Sequence changes in a nanobody against a DUF1330 domain-containing protein from Bradyrhizobium

The target is a DUF1330 domain-containing protein from Bradyrhizobium, with this sequence: MAAALAAGIGIGSFGVHALHAQSEHPVYMIEDNTVIDPAGFAKEFAPLARESLETYGGQYLGGGSGVSIDGDPPKGRVVLVRWESVRQMMKWRHSPEYNAARTVGERYGRFRIFAVDGVPQ
The binder is a nanobody, and its starting sequence is: QVQLQESGGGLVQAGGSLRLSCAASGRTFSIYLIGWFRQAPGTEREFVAAIFWERGIPYYADSVKGRFTISIDKAKNTVYLQMNSLKPEDTAVYYCAAFVYVSSTRVRLYWGQGTQVTVSS

Predicted structure:
């Protein structure tokens, strides 16, 4: 794939879409959520969120409070999800199923979600 | 299984109103959350509004807050969407969707067939 910048042409589309263009390897999504109302979050958000993940092929790997090894863990609830590709993860992130879940969940907590590339399989 | 049937779509002038209905039917089922999604040509389906069946707590997408009102009639197993101050941007196929209990902690999403809403300038 050629570099984005060359004489006489504009910046290519490589940058922002690099994860999407390389959809053959997994990505690991990390949620570091601040749960304000644990009962409401569990009762009203979690079932919707779980259905959205399953619909789009997200694989729940684990979650909960962090265990200290060195330094303090994140204070919130941490969730780890594996996606077979960045394309599938982004399809989920923009899905109507997740947006409905998120609208409900924002009453009971705040969301911080990011992802890292997995090792190619 | 649950079946969802929308009605009430049509053509309306900008600034006008429409009321959508969605009747849920089938063998024994319990609705967790029911609501409306929409899809304009060439776009992804997006969340519009939903309401928790038992407690009647409504949720709205930012784009429709203050203009749309969701409500339920439990005796008729029906959800309604009152759409006021309609804009051309509200033109879409509107889908009823229900999250239905499959166990005490799990839900499954079911879709209706959709009803067309067209808002002319």
């Amino acid at each position: 794939m050629a570099a984005a910048l060359a004489a006489g042409i504009g910046i290519g589309s490589f940058g922002v879409h690099a994860l999407h263009a390389q959809s053959e390897h997994p990505v690991y999504m990390i949620e570091d959520n601040t749960v304000i109302d644990p009962a409401g979050f569990a009762k009203e958000f979690a079932p919707l969120a779980r259905e959205s993940l399953e619909t789009y092929g997200g694989q729940y790997l684990g979650g909960g409070s962090g265990v200290s090894i060195d330094g303090d863990p994140p204070k919130g609830r941490v969730v780890l999800v594996r996606w077979e590709s960045v394309r599938q993860m982004m399809k989920w992130r923009h899905s109507p199923e997740y947006n409905a879940a998120r609208t409900v969940g924002e009453r009971y907590g705040r969301f911080r979600i990011f992802a890292v590339d997995g090792v190619p399989q | 299984q649950v079946q969802l049937q929308e009605s009430g779509g049509g053509l309306v002038q900008a600034g006008g109103s429409l009321r959508l209905s969605c009747a849920a039917s089938g063998r024994t089922f319990s609705i967790y959350l029911i609501g409306w999604f929409r899809q304009a040509p060439g776009t992804e389906r997006e969340f519009v509004a939903a309401i928790f069946w038992e407690r009647g707590i409504p949720y709205y997408a930012d784009s429709v807050k203050g203009r749309f009102t969701i409500s339920i009639d439990k005796a008729k197993n029906t959800v309604y969407l009152q759409m006021n101050s309609l804009k051309p941007e509200d033109t879409a196929v509107y889908y009823c969707a229900a999250f239905v209990y499959v166990s005490s902690t799990r839900v499954r999403l079911y879709w209706g067939q959709g009803t067309q809403v067209t808002v002319s300038s």
Both the complexes and the binding outcomes described here are computed from models, not measured. Residues are numbered sequentially along each chain.

1. The first variant makes two changes in CDR1 of the starting design, which serves as the first template: Y32R and L33I. Together they are predicted to weaken binding by a large margin, so the template stays as it is. In the template, the binder's Y32 side chain hydrogen-bonds to the backbone of target K43 and E44 and rests against E44, P47 and L48, while L33 touches L48. The variant gives no reliable placement of either new residue. A positive charge at 32 probably suits the nonpolar surface of P47 and L48 poorly, but the pair was changed together, so neither change can be blamed alone.

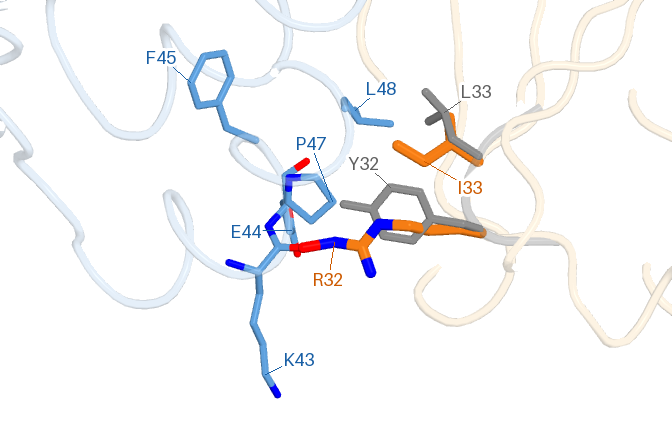
Close-up of Y32R and L33I, with the old side chains in gray, the new ones in orange and target residues K43, E44, F45, P47 and L48 in blue. These views use one predicted model apiece and draw its polar contacts as dashes; only those that persist from model to model count as bonds in the text.

2. F52Y, in CDR2, is predicted to weaken binding greatly, and the template is kept. The binder's F52 lies against target E44 and V104. Tyrosine retains the aromatic ring and adds a hydroxyl group, yet the model no longer places the residue with any confidence. One possible reason is that the added polar group is unwelcome beside nonpolar V104.

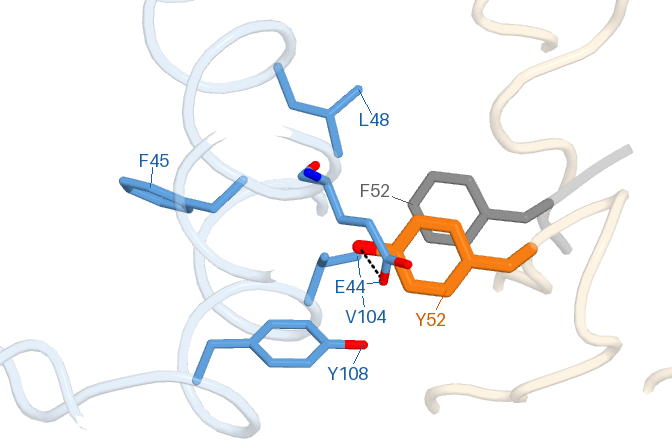
Close-up of F52Y, with target residues E44, F45, L48, V104 and Y108.

3. With Y59Q, also in CDR2, predicted binding weakens clearly, though not as drastically as in the previous variant. The template is unchanged. Its Y59 covers target T103, V104 and R107 and hydrogen-bonds to R107 and Y108. Glutamine can still form hydrogen bonds but has no ring, and its position in the complex cannot be read reliably. The loss of the broad aromatic surface is a likely contributor.

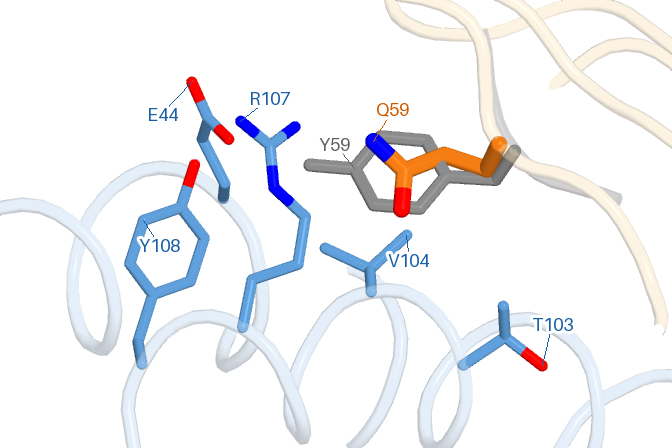
Close-up of Y59Q, with target residues E44, T103, V104, R107 and Y108.

4. F52M returns to CDR2 position 52, and this variant is predicted to strengthen binding. It becomes the new template. M52 still packs against target E44 but gives up the contact with V104. Elsewhere, the binder's R55 now touches K43, the backbone of P58 hydrogen-bonds to R107, and F99 reaches A100; R45 loses P96, and the backbone of L109 loses its hydrogen bond to E51. Methionine is nonpolar like phenylalanine but more flexible, which may let the surrounding contacts rearrange. That is an inference, since the contact at 52 itself has shrunk.

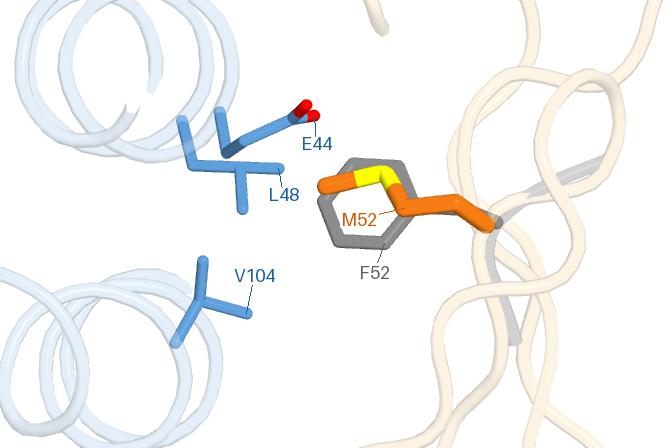
Close-up of F52M, with target residues E44, L48 and V104.

5. V107A shortens a side chain in CDR3. The variant is predicted to weaken binding severely, and the M52 template is retained. The template's V107 makes only light contact with target P47, L48 and E51, but with alanine there the model offers no trustworthy arrangement. The smaller side chain probably leaves this spot underfilled, although such light contacts alone would not have suggested so large an effect.

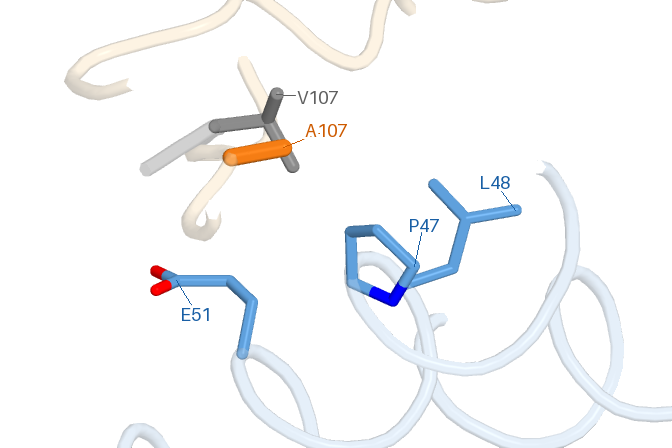
Close-up of V107A, with target residues P47, L48 and E51.

6. V107I tests the opposite direction at the same CDR3 position, adding bulk instead of removing it. Binding is again predicted to weaken, by a lesser amount than with alanine, and the template does not change. I107 still brushes target P47 and E51, but the slight contact with L48 is gone. Both the smaller and the larger nonpolar side chain do worse than valine, which suggests that size matters closely here.

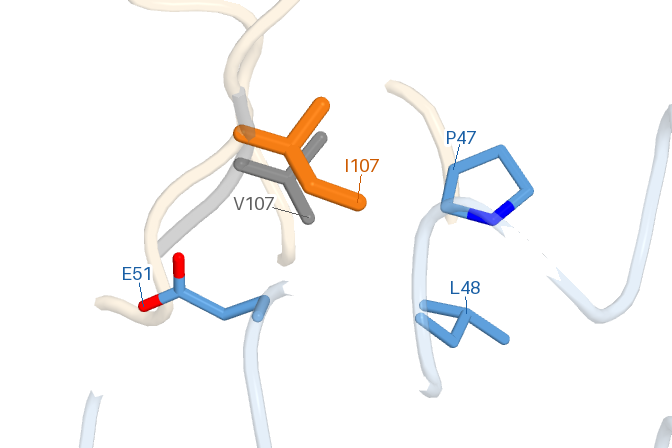
Close-up of V107I, with target residues P47, L48 and E51.

7. F99V replaces an aromatic residue in CDR3 with a small branched one. It is predicted to cost a great deal of binding, so the template stands. The template's F99 packs against target L48 and A100, two nonpolar residues. Valine is nonpolar too, but much smaller, and the model cannot position it confidently. A plausible reading is that valine is too small to cover this patch.

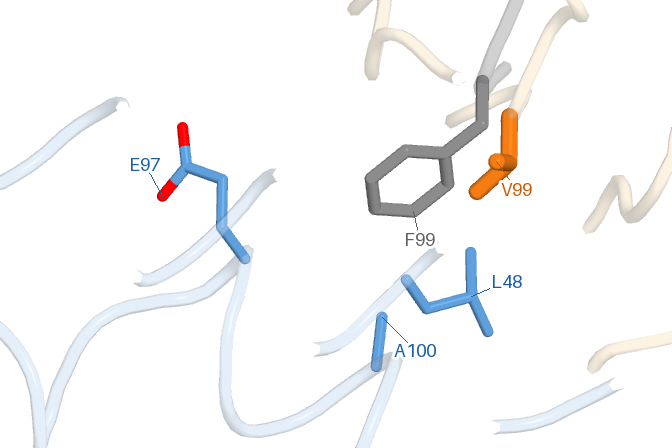
Close-up of F99V, with target residues L48, E97 and A100.

8. This variant joins a CDR2 change to a CDR3 change, I57T + F99W. The pair is predicted to strengthen binding and becomes the new template. W99 keeps the contacts of F99 with target L48 and A100, while T57 only grazes R107, where I57 had lightly touched E44, R107 and Y108. The binder's R55 is no longer close to target K43, a neighbor of like charge, and W111 loses its contact with P96. A larger aromatic ring at 99 fits a nonpolar patch, but the two changes are never separated, so the gain belongs to the pair.

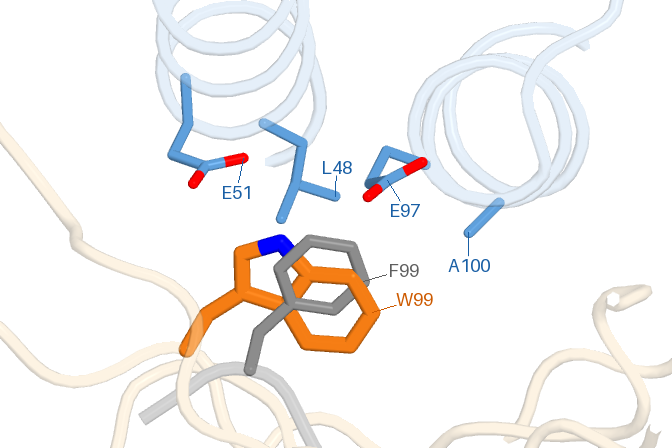
Close-up of F99W, with target residues L48, E51, E97 and A100.

9. R108K swaps one positively charged CDR3 residue for another. Predicted binding is essentially unchanged, and the template is kept. Both the template's R108 and the new K108 make only a glancing contact with target E51. With the charge preserved and so little contact to disturb, a neutral result is unsurprising.

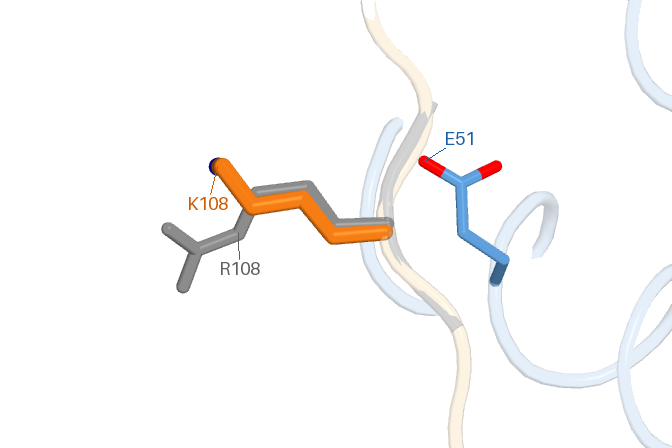
Close-up of R108K, with target residue E51.

10. M52L replaces the CDR2 methionine carried forward from the earlier F52M variant. It is predicted to weaken binding by a large margin, and M52 remains in the template. Leucine is also nonpolar, and it packs against target E44 just as methionine does. The listed contacts therefore do not explain the drop; the difference in side-chain shape may matter, but nothing here demonstrates it.

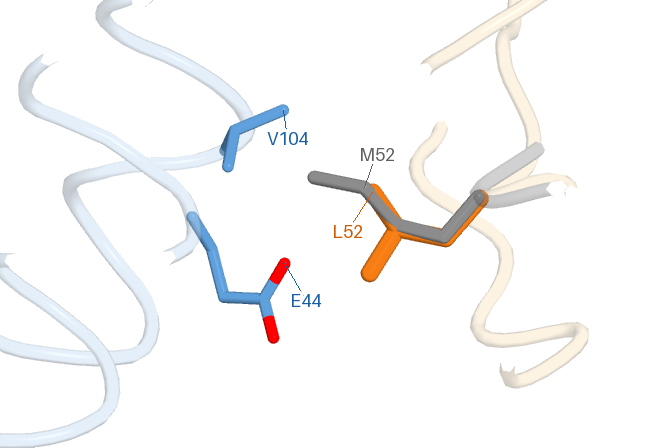
Close-up of M52L, with target residues E44 and V104.

11. V107A is tried again in CDR3, now with T57 and W99 in the template. As before, a large loss of binding is predicted, and the template is not altered. This time the contacts can be compared: V107 packs against target P47 and E51, whereas A107 only brushes E51. The binder's R106 gains a salt bridge with E51 but leaves R50, W111 touches P96, and R55 comes near the like-charged K43. The lost contact with P47 fits the idea that alanine is too small, and the new salt bridge does not make up for it.

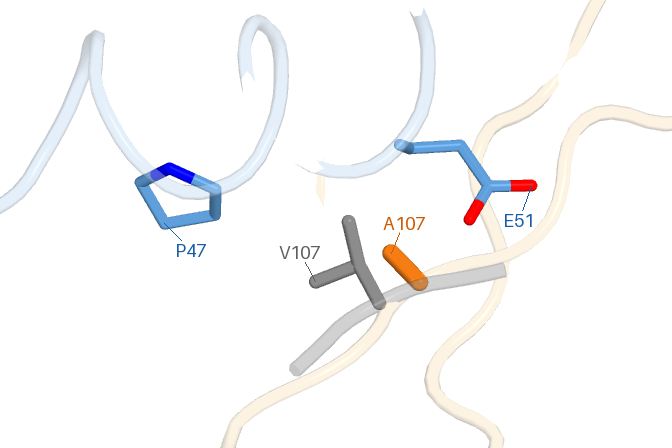
Close-up of V107A, with target residues P47 and E51.

12. Y59E + L109P changes one residue in CDR2 and one in CDR3. The combination is predicted to weaken binding, and the template is retained. E59 still packs against target T103, V104 and R107 and adds a salt bridge with R107, but the hydrogen bonds of Y59 to E44 and Y108 disappear. At 109, the backbone hydrogen bond to E51 is lost, and the side chain moves from E97 to E51. W99 also loses A100, while M52 gains V104 and T57 gains R107. A well-matched charge at 59 is evidently not enough to rescue the pair, though the share of each change is unknown.

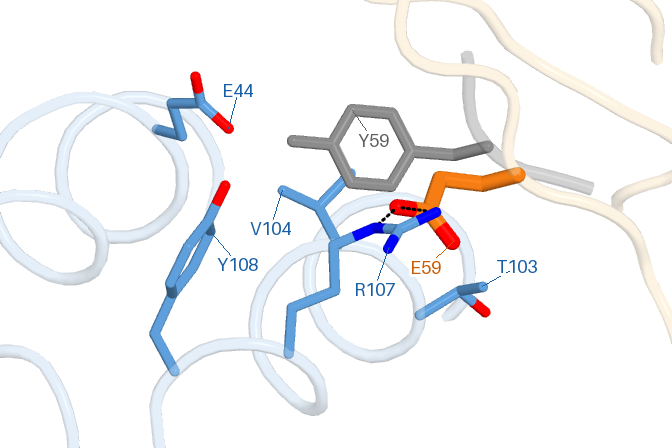
Close-up of Y59E, with target residues E44, T103, V104, R107 and Y108.

13. Y32L removes the tyrosine from CDR1 position 32. Here binding is predicted to strengthen, and the variant becomes the new template. Y32 hydrogen-bonds to the backbone of target K43 and E44, and leucine cannot do so with its side chain. L32 nevertheless keeps the packing against E44, P47 and L48, while M52 gains V104 and L109 gains E51. The likely lesson is that a compact nonpolar side chain suits P47 and L48 well enough for those hydrogen bonds to be dispensable.

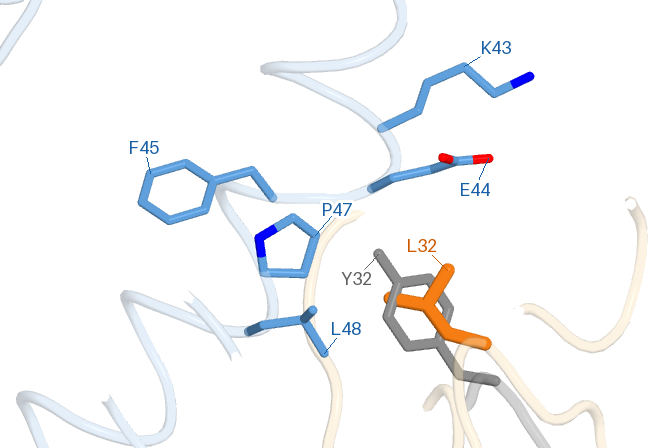
Close-up of Y32L, with target residues K43, E44, F45, P47 and L48.

14. M52L + R108K combines a CDR2 change with a CDR3 change, both seen before on an earlier template. Predicted binding stays about level, so the template is not replaced. L52 holds on to target E44 but loses V104, and K108 touches E51 as lightly as R108 did. M52L looked very harmful before L32 was present, yet here it is tolerated alongside R108K. The contacts do not account for that difference, so the penalty for leucine at 52 appears to depend on its surroundings.

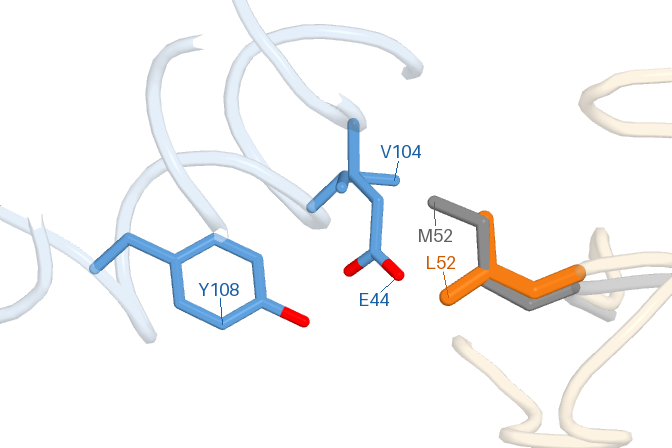
Close-up of M52L, with target residues E44, V104 and Y108.

15. W99V puts valine at CDR3 position 99 once more, this time in place of tryptophan. It is predicted to weaken binding heavily, and the template keeps W99. The tryptophan packs against target L48 and A100; with valine, the modeled complex is too uncertain to interpret. The result matches that of F99V and again points to the need for a large aromatic side chain.

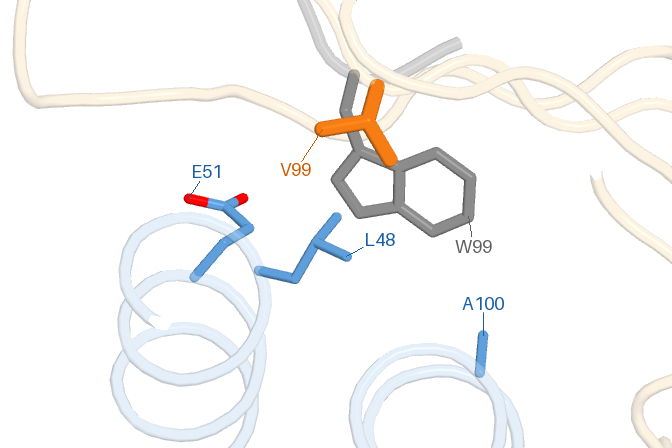
Close-up of W99V, with target residues L48, E51 and A100.

16. R55K is a like-for-like change of charge in CDR2. It makes no appreciable difference to predicted binding, and the template stays the same. R55 forms a salt bridge with target E44, and K55 forms one as well. Keeping the positive charge opposite E44 is probably what makes the two interchangeable.

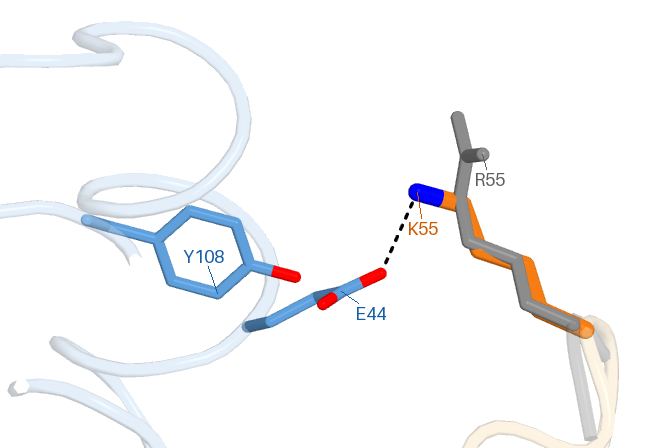
Close-up of R55K, with target residues E44 and Y108.

17. Y59R places a positive charge at CDR2 position 59. A large loss of binding is predicted, and Y59 is kept in the template. Where the tyrosine packs against target T103, V104 and R107, the arginine packs only on T103, hydrogen-bonds to that residue's backbone, and sits close to R107. Repulsion between the two positive charges is a reasonable explanation, along with the lost ring. The binder's L109 also loses both its packing and its backbone hydrogen bond to E51, while R45 gains P96 and V107 gains L48.

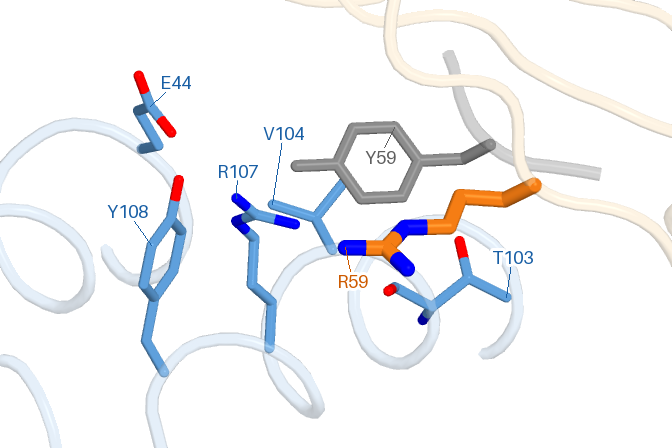
Close-up of Y59R, with target residues E44, T103, V104, R107 and Y108.

18. L32F + R108Y pairs a CDR1 change with a CDR3 change. This variant is predicted to weaken binding, and the template is not changed. F32 packs against the same target residues as L32, namely E44, P47 and L48, and Y108 of the binder touches E51 only lightly, as R108 did. Y59 gains a hydrogen bond to E44, and W99 and V107 both gain E51, but the backbone hydrogen bond from L109 to E51 is lost. That loss may contribute, but the contacts do not settle which change is responsible.

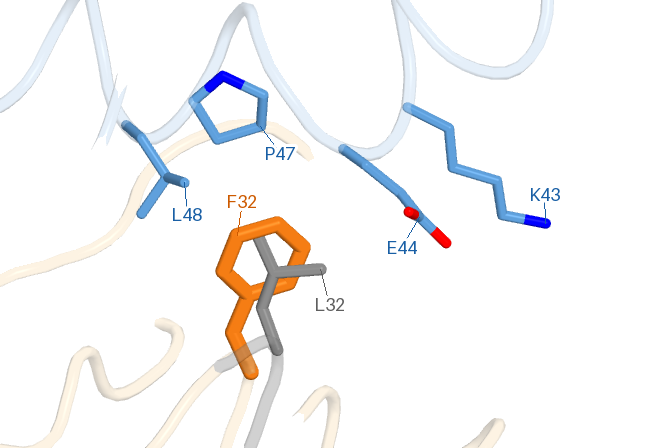
Close-up of L32F, with target residues K43, E44, P47 and L48.

The best design overall is the template that came from Y32L. It differs from the start by Y32L, F52M, I57T and F99W, and it is predicted to bind far more strongly than the starting design. Its sequence is: QVQLQESGGGLVQAGGSLRLSCAASGRTFSILLIGWFRQAPGTEREFVAAIMWERGTPYYADSVKGRFTISIDKAKNTVYLQMNSLKPEDTAVYYCAAWVYVSSTRVRLYWGQGTQVTVSS

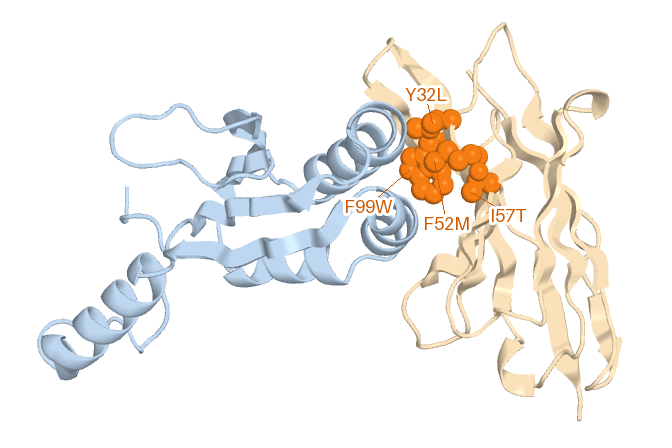
The whole final complex, with the target in pale blue, the binder in pale orange, and the side chains that differ from the start as orange spheres.

What this target wants from a binder

The modeled site is a helical surface where nonpolar residues (P47, L48, A100, V104) sit among charged ones (K43, E44, R50, E51, E54, R107). The predictions favor a binder that covers the former and matches the latter.

Position 99 calls for a large aromatic side chain against L48 and A100. Valine fails there twice, and tryptophan is favored over phenylalanine only as part of a pair with I57T. Position 59 favors tyrosine over T103, V104 and R107: glutamine does worse, arginine much worse, and glutamate worse in a variant that also changed 109. Position 107 favors valine, with alanine too small and isoleucine apparently too large.

At 32, leucine is favored over tyrosine beside P47 and L48. Arginine and phenylalanine did poorly there, but each was tested with a second change. At 52, methionine is favored over phenylalanine and tyrosine, while the verdict on leucine varies with the template. Position 55 needs a positive charge facing E44, and arginine or lysine serves. Position 108 accepts either of those two as well, with little contact at stake.

The predictions advise against shrinking the side chains at 99 and 107, placing a positive charge at 59 near R107, or counting on a new salt bridge or hydrogen bond to repay lost packing.